Refining a nanobody against an Acinetobacter YbjN domain-containing protein

The target, a YbjN domain-containing protein from Acinetobacter: MLYDEQQVNLTALVNVLKNAFFNVSDIEEDRFRVIVDEFPIFIKFDTEKKRIQLSSLDRVKEHTPSLYLELLEAVNTSNRSLINVHSSVEMYEGFIFLHVEQDISYSKGLIIEQFVELLRLFDKITVAVYRSYIEPVINKN

The starting nanobody: QVQLQESGGGLVQAGGSLRLSCAASGSGFRFYNAGWYRQAPGKQREFVAISARFGLDYAGSVKGRFTISRDNAKNTVYLQMNSLEPEDTAVYYCNVFKYRLFYWGQGTQVTVSA

In silico complex, binder last:
Amino acid sequence: MLYDEQQVNLTALVNVLKNAFFNVSDIEEDRFRVIVDEFPIFIKFDTEKKRIQLSSLDRVKEHTPSLYLELLEAVNTSNRSLINVHSSVEMYEGFIFLHVEQDISYSKGLIIEQFVELLRLFDKITVAVYRSYIEPVINKN
Amino acid sequence: QVQLQESGGGLVQAGGSLRLSCAASGSGFRFYNAGWYRQAPGKQREFVAISARFGLDYAGSVKGRFTISRDNAKNTVYLQMNSLEPEDTAVYYCNVFKYRLFYWGQGTQVTVSA
């Protein structure tokens, strides 16, 4: 089903996802949370640029300077190898977190079935980033 | 917006066990990045245990004695503490990490007597 640009809004996507039997929660003015395979993905709207951002933010390991440097190199390698997602490491309260994000444009409309497929794929890509690029570094240290 | 309440603390003899609970108001999935920290008098708050998407982790001093778990239906995270020692005496805090912010509970006192 094709939504034109004006049909794409936060309430519409929340309803789409609920009707597809996703658990949707933490609904705010410009964002909400959806559970995919037991884990949260955050969805945020940029209505000025007509973009939907998917993101995940997951705790990895306690920070040390050497581990952080290795993980920076790992996400750089991941970003060179994967298409349409961006990975980074961030530090909060002494822990390193993996951040993965993807932007989806709706400026010319949105095909709902493709959006749901991209959401499921984003979750699999997040796991693949961790398993392929993060976990090997963690296991060596 | 997230409110956390710890419970289950108290006085216990060395070698004993306690189970701490942390209940959150709101979503049943808020504990995917949840943890336990503790602070003894005159010391810095220290990491105890964490439950995250890609696994569980523990401070070296509690590994093998403490177990973190969660019940998403009750929106609650637990810390099972076995083989308690006097050095485990502290105020225990649960936290959750939500969208780049940590939310902390008020803490529950655990006192382990010799």
């Amino acid at each position: 089903m094709l939504y034109d640009e004006q049909q794409v809004n936060l309430t519409a996507l929340v309803n789409v996802l609920k009707n597809a039997f996703f658990n949707v929660s933490d609904i705010e003015e410009d964002r909400f949370r959806v559970i995919v395979d037991e884990f949260p993905i955050f969805i945020k709207f940029d209505t000025e640029k007509k973009r939907i951002q998917l993101s995940s933010l997951d705790r990895v390991k306690e920070h040390t300077p050497s581990l952080y440097l290795e993980l920076l190199e790992a996400v750089n390698t991941s970003n060179r190898s994967l298409i349409n997602v961006h990975s980074s490491v961030e530090m909060y309260e002494g822990f390193i977190f993996l951040h993965v994000e993807q932007d989806i444009s709706y400026s010319k409309g949105l095909i709902i079935e493709q959006f749901v497929e991209l959401l499921r794929l984003f979750d699999k890509i997040t796991v693949a980033v961790y398993r392929s690029y993060i976990e090997p570094v963690i296991n060596k240290n | 917006q997230v409110q956390l309440q710890e419970s289950g603390g108290g006085l216990v003899q060395a070698g004993g066990s306690l189970r701490l609970s942390c209940a959150a108001s709101g979503s049943g999935f808020r504990f995917y990045n949840a943890g336990w920290y503790r602070q003894a008098p005159g010391k810095q708050r220290e990491f105890v245990a964490i439950s995250a998407r890609f696994g569980l982790d523990y401070a070296g001093s509690v590994k093998g004695r403490f177990t973190i778990s969660r019940d998403n239906a009750k929106n609650t995270v637990y810390l099972q503490m076995n083989s308690l020692e006097p050095e485990d005496t502290a105020v225990y805090y649960c936290n959750v990490f939500k969208y780049r912010l940590f939310y902390w509970g008020q803490g529950t006192q655990v006192t382990v007597s010799a």

The site spans the target's strands around Phe39, Asp58 and Phe97, nearby loops, and a helical stretch from Asp123 to Arg131. Every structure here is a model, and every outcome is computed from those models rather than measured. Numbering is sequential, not an antibody scheme. Each round modifies the template, meaning the best design so far. Replaced residues are always the binder's, and the residues they contact are the target's.

Round 1 tries R53H, F54S and Y99W. In CDR2, Arg53 forms salt bridges with Asp58 and Asp123, and Phe54 lies against Asp58, Val127 and Tyr130. Tyr99 in CDR3 touches Phe42. Predicted binding is much weaker, with no reliable pose. Losing both charge and aromatic bulk from CDR2 is a plausible cause.

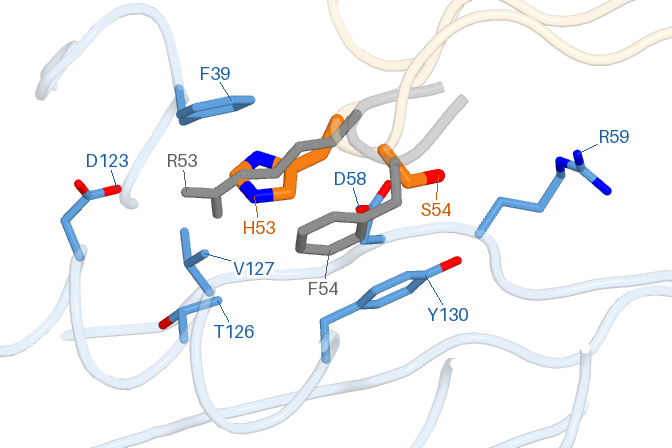
R53H and F54S near Asp58, Asp123 and Tyr130, with old side chains gray, new ones orange and target residues blue. Throughout, dashed lines are the polar contacts of just the one model drawn; the discussion ignores those that don't recur across predictions.

Round 2 pairs Y32L with R53L. Tyr32 in CDR1 hydrogen-bonds to the Glu38 backbone and rests on Phe39 and Pro40, while Arg53 holds the aspartates. The calculation strongly disfavors this pair and finds no dependable pose. Leucine can supply neither side chain's polar interactions.

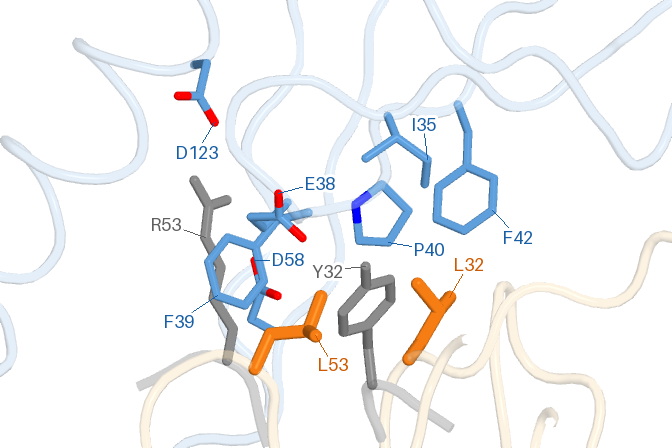
Y32L and R53L overlaid on the template's pose, near Glu38, Pro40 and Asp58.

Round 3 combines F29L, R53H and F97Y. Besides the Arg53 salt bridges, this touches Phe29's contacts with Asn23 and Ile35, and Phe97's with Leu57, Tyr92 and the target's Phe97. The set is predicted to be very harmful, and placement is again uncertain. Histidine, shorter and mostly neutral, probably cannot stand in for arginine.

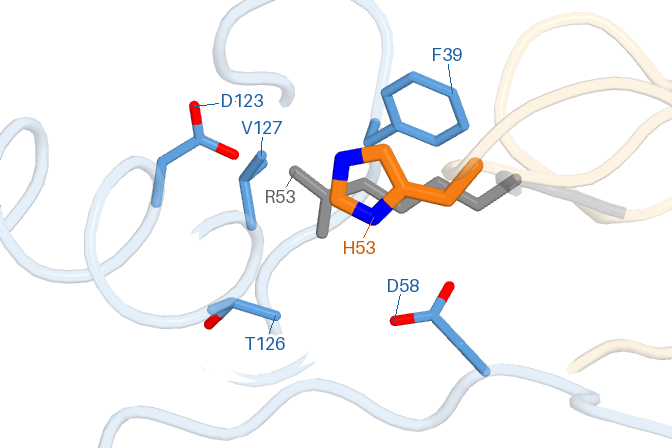
R53H near Phe39, Asp58 and Asp123.

Round 4 makes R30H and Y32S in CDR1, where Arg30 pairs with Asp26 and Tyr32 covers Glu38 through Pro40. These are expected to enhance affinity and join the template. His30 settles on Ile35 and Ser32 hydrogen-bonds to Asp58. Smaller side chains may let the loop seat better, though neither is tested alone.

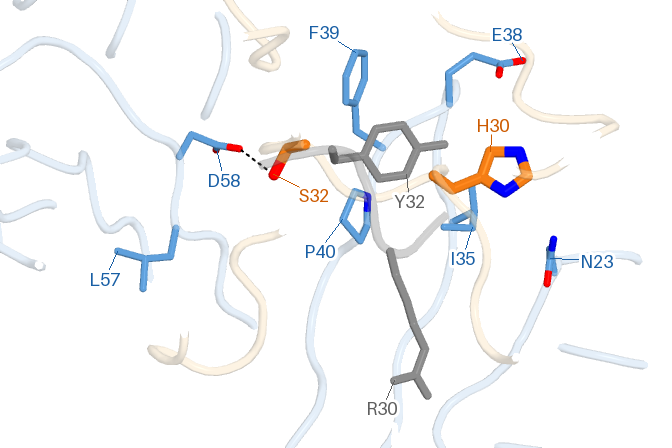
R30H and Y32S near Ile35, Pro40 and Asp58.

Round 5 brings A52G, L101T and F102Q. Ala52 grazes Arg59, Leu101 has no lasting partner, and Phe102 leans on Tyr92, Glu93 and the target's Phe97. Predicted binding is stronger, so all three stay. Gln102 hydrogen-bonds to Glu93, suggesting that an amide suits this acidic loop. The binder's Arg53 also gains Val127 and the Pro40 backbone, perhaps helped by the room glycine leaves, although Ser32 loses its bond to Asp58.

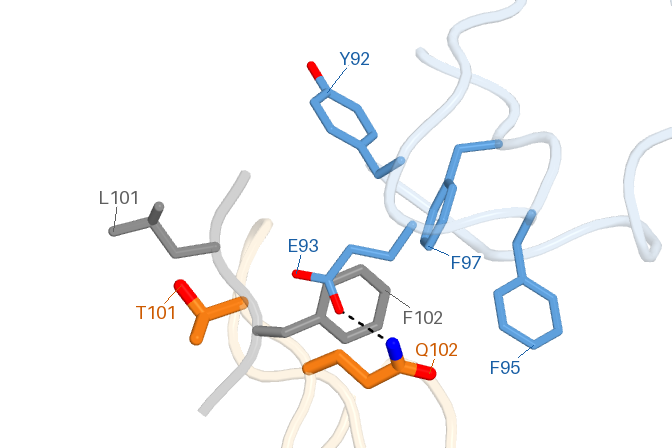
F102Q and L101T, with Tyr92, Glu93 and Phe95 drawn.

Round 6 tests R53D, F54Y and R100G. Arg53 lies between the aspartates, Phe54 against the helix, and Arg100 of CDR3 on Leu57 and Tyr92, hydrogen-bonding to the latter. Affinity is expected to fall sharply, and no credible pose emerges. Asp53 would put negative charge beside two carboxylates, which likely contributes.

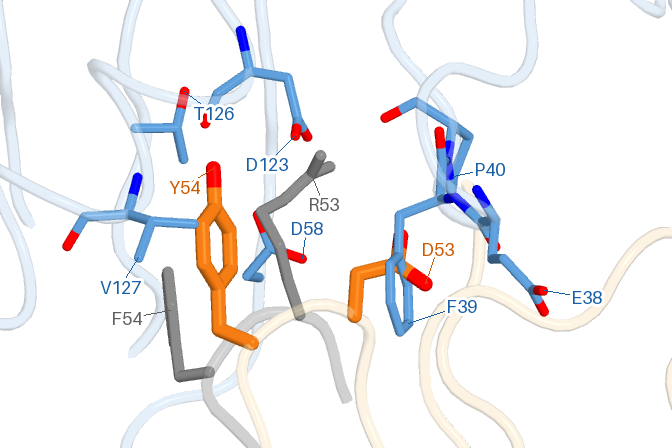
R53D and F54Y overlaid on the template's pose, near Asp58, Asp123 and Val127.

Round 7 introduces F29D, G52V, F97W and R100Y. Phe29 now only brushes Arg33, as Gly52 does Phe39. Phe97 meets Phe95 and the target's Phe97, and Arg100 bonds to Tyr92. The calculation heavily disfavors the result. Asp29 gains a salt bridge to Arg33 and Tyr100 a hydrogen bond to Glu90, but Trp97 loses Phe95. The contacts hardly explain so large a drop.

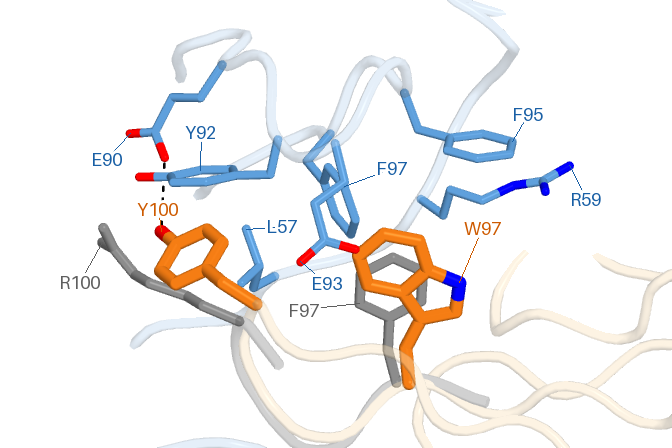
R100Y and F97W near Leu57, Glu90 and Tyr92.

Round 8 makes F29V, F31L, D57N and Q102R. The phenylalanines touch lightly, Phe29 at Arg33 and Phe31 at Phe39 and Pro40. Asp57 pairs with Lys61, and Gln102 bonds to Glu93. The combination is predicted to be harmful. Arg102 still reaches Glu93, but Leu31 and Asn57 have no stable partners. Losing the Lys61 salt bridge may be part of the cost.

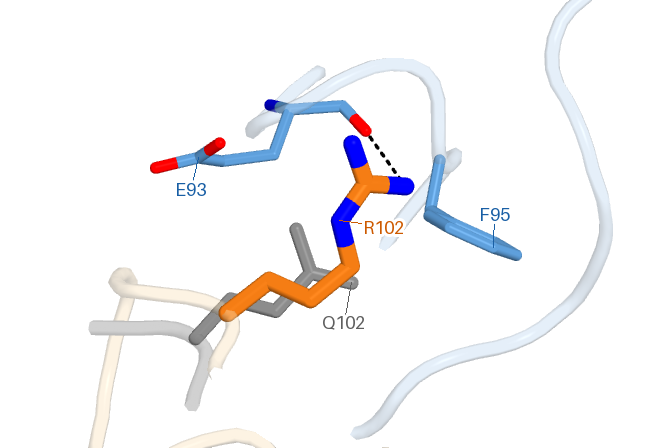
Q102R beside Glu93 and Phe95.

Round 9 tries F29L, S32R and R100E. Phe29 skims Arg33, Ser32 sits on Pro40, and Arg100 lies along Leu57 and Tyr92. Predicted binding is weaker. Arg32 forms a salt bridge with Asp58 and bonds to the Pro40 backbone, while the binder's Arg53 loses that backbone bond, so the arginines may compete. Glu100 gives up Tyr92, possibly repelled by nearby glutamates.

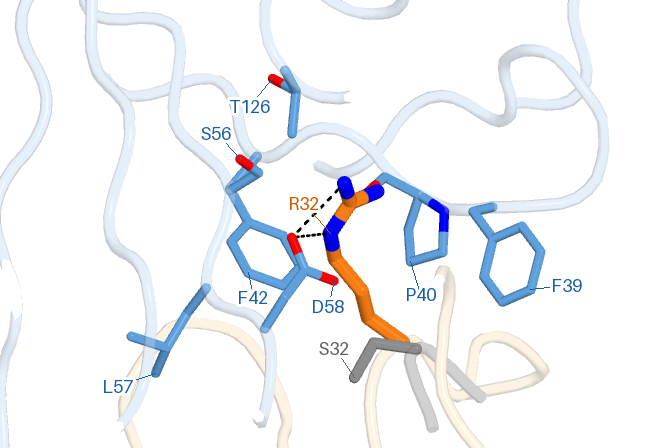
S32R near Phe39, Pro40 and Asp58.

Round 10 combines F29K, F54L and Q102R. Phe29 brushes Arg33, Gln102 bonds to Glu93, and Phe54 nestles among Asp58, Leu98, Thr126, Val127 and Tyr130. This is expected to reduce affinity greatly. Lys29 makes no lasting contact, and Arg102 forms a salt bridge with Glu93. Leu54 keeps only Asp58 and Tyr130, suggesting that it underfills the pocket.

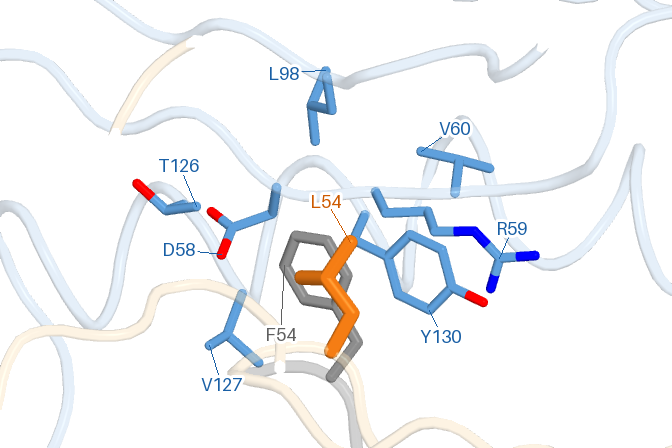
F54L near Asp58, Val127 and Tyr130.

Round 11 changes CDR2 with I50R, R53Y and F54W. Ile50 rests on Arg59, Arg53 bridges the aspartates, and Phe54 fills its pocket. The prediction is for far weaker binding, without a trustworthy pose. Tyrosine removes the salt bridges, and Arg50 would put like charge beside Arg59.

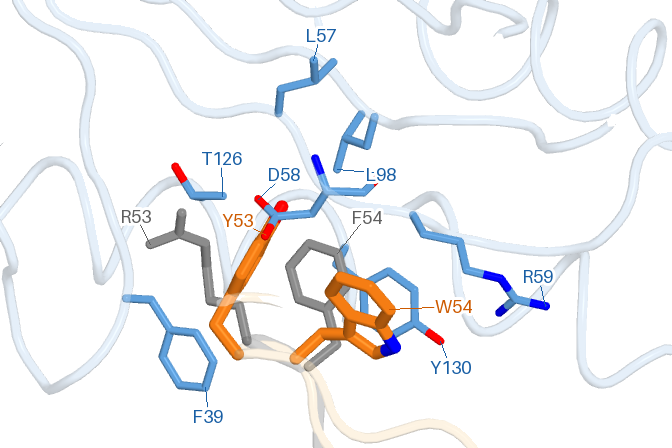
R53Y and F54W overlaid on the template's pose, near Phe39, Asp58 and Tyr130.

Round 12 pairs N33S with R53M. Asn33 in CDR1 hydrogen-bonds to the Arg59 backbone, and Arg53 engages Pro40 and both aspartates. The pair is predicted to be severely harmful, leaving the pose unresolved. Methionine is long but uncharged, so reach alone seems insufficient, though Ser33 may share the blame.

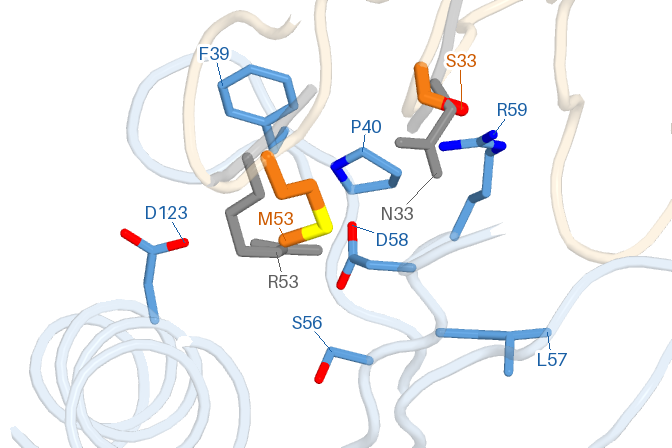
R53M and N33S overlaid on the template's pose, near Asp58, Arg59 and Asp123.

Round 13 makes S32F, N33R and G52L, whose original residues meet Pro40, Arg59 and, faintly, Phe39. The calculation strongly disfavors them. Phe32 stays on Pro40, Arg33 of the binder bonds to the Leu57 backbone instead, and Leu52 presses on Arg59. The binder's Arg53 loses its Pro40 bond, suggesting that the added bulk displaces it.

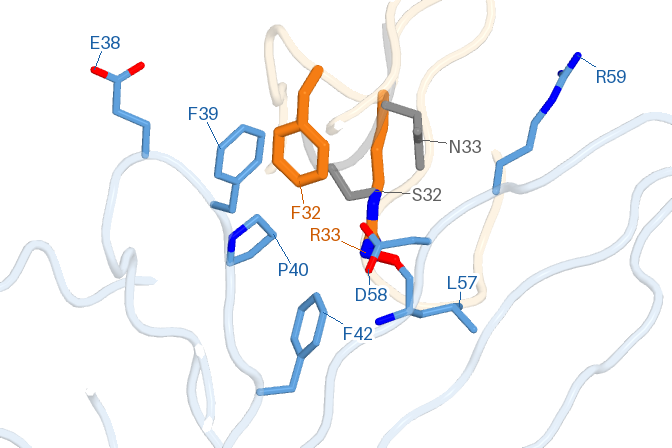
N33R and S32F near Pro40, Leu57 and Arg59.

Round 14 tests F29Y, S32L and F54R. Phe29 grazes Arg33, Ser32 touches Pro40, and Phe54 lies against the helix. Affinity is expected to drop steeply. Tyr29 remains marginal and Leu32 adds Phe39, but Arg54 retains only Tyr130. A charged, flexible chain probably suits this largely nonpolar pocket poorly.

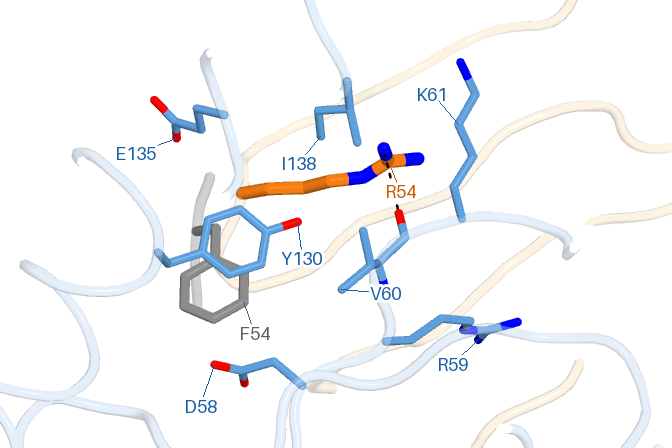
F54R near Asp58, Lys61 and Tyr130.

Round 15 brings F29S, L56T and K98L. Phe29 is barely in contact with Arg33, Leu56 has no regular partner, and Lys98 in CDR3 pairs with Asp26. The set is predicted to be helpful and is carried forward. Leu98 of the binder lies on Asp26 and Phe42, and Ser29's backbone bonds to Arg33. The binder's Ser27 and Gly28 now hydrogen-bond to Asp26, perhaps compensating for the lost salt bridge.

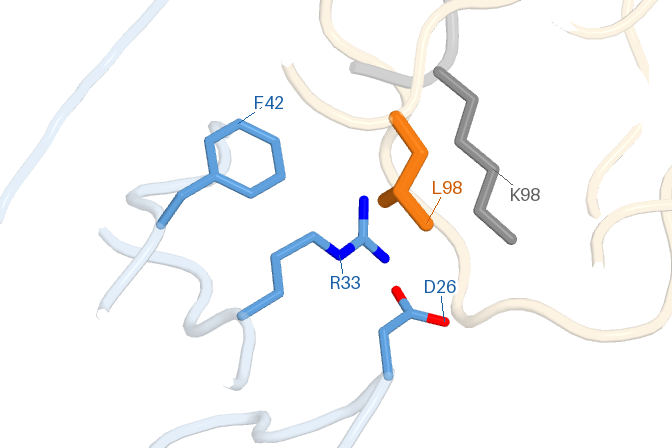
K98L near Asp26, Arg33 and Phe42.

Round 16 tries F31P and A34M in CDR1. Phe31 brushes Arg33, and Ala34 makes a backbone hydrogen bond to Arg59. Predicted binding is far weaker. Neither new residue holds a contact, and the binder's Ser27, Gly28 and Ser29 lose bonds to Asp26 or Arg33, suggesting a disturbed loop.

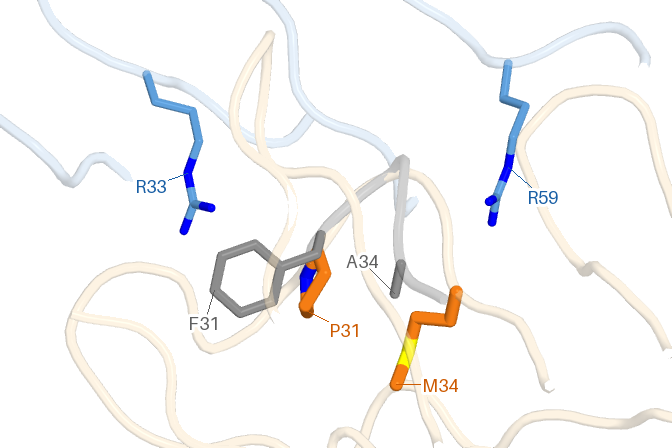
F31P and A34M, with the target's Arg33 and Arg59.

Round 17 combines G28I, F31P, F97G and Y99W. Gly28's backbone bonds to Asp26 and Arg33, Phe31 skims Arg33, and Phe97 meets Tyr92 and the target's Phe97. Tyr99 lies on Phe42 and Leu57 and bonds to Ser55 and His99. The calculation favors this set, which becomes the template. The pose shifts. Ile28 and Gly97 make no stable contacts, Pro31 grazes Phe39 and Pro40, and Trp99 covers Phe42, Ser55 and Leu57. Framework Tyr37 gains hydrogen bonds to Arg59 and Glu62, perhaps because glycine allows a closer approach. F31P and Y99W both appeared in disfavored sets, so their effects seem to depend on the accompanying replacements.

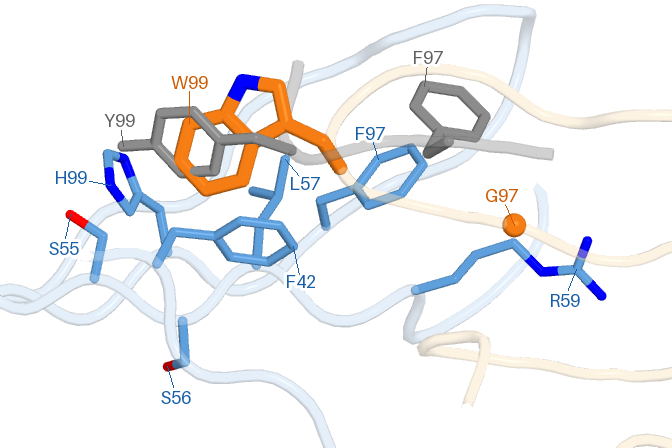
Y99W and F97G near Phe42, Leu57 and the target's Phe97.

The best design is that of round 17, which also carries rounds 4, 5 and 15. Its interface is modeled with confidence, and its predicted binding is far stronger than the start's: QVQLQESGGGLVQAGGSLRLSCAASGSISHPSNAGWYRQAPGKQREFVAISGRFGTDYAGSVKGRFTISRDNAKNTVYLQMNSLEPEDTAVYYCNVGLWRTQYWGQGTQVTVSA

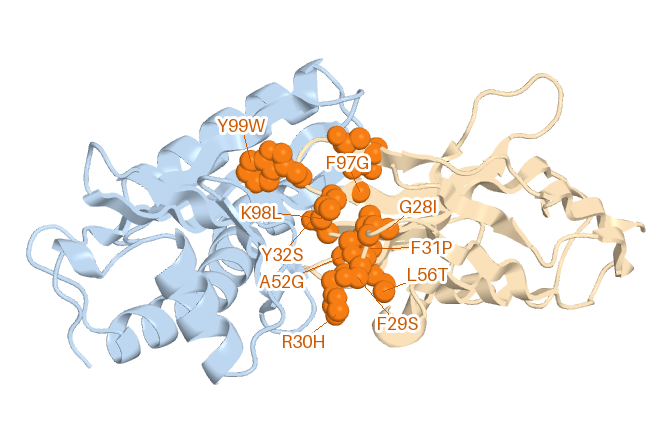
The final complex, with the target pale blue, the binder pale orange and side chains that differ from the start as orange spheres.

For this target, the predictions favor a CDR2 built around Arg53, whose long, positive side chain pairs with Asp58 and Asp123, and Phe54, whose ring fits against Thr126, Val127 and Tyr130. Every variant replacing either is strongly disfavored, and none replacing Arg53 has a reliable pose, although other replacements always came along.

Around that core, the favored binder has polar groups in CDR1, with Ser29 bonding to the target's Arg33, His30 on Ile35 and Asn33 against Arg59. Asp57 pairs with Lys61, and Tyr37 reaches Arg59 and Glu62. In CDR3, it has an aromatic side chain at 99 over Phe42 and Leu57, Arg100 along Tyr92, and Gln102 beside Glu93.

The calculations argue against removing the charge at 53, exchanging the ring at 54 for leucine or arginine, and, more tentatively, putting bulk at 32 or 52. They also suggest that a new salt bridge is no reason in itself to keep a replacement, since those gained at 29, 32 and 102 all come in designs predicted to bind more weakly.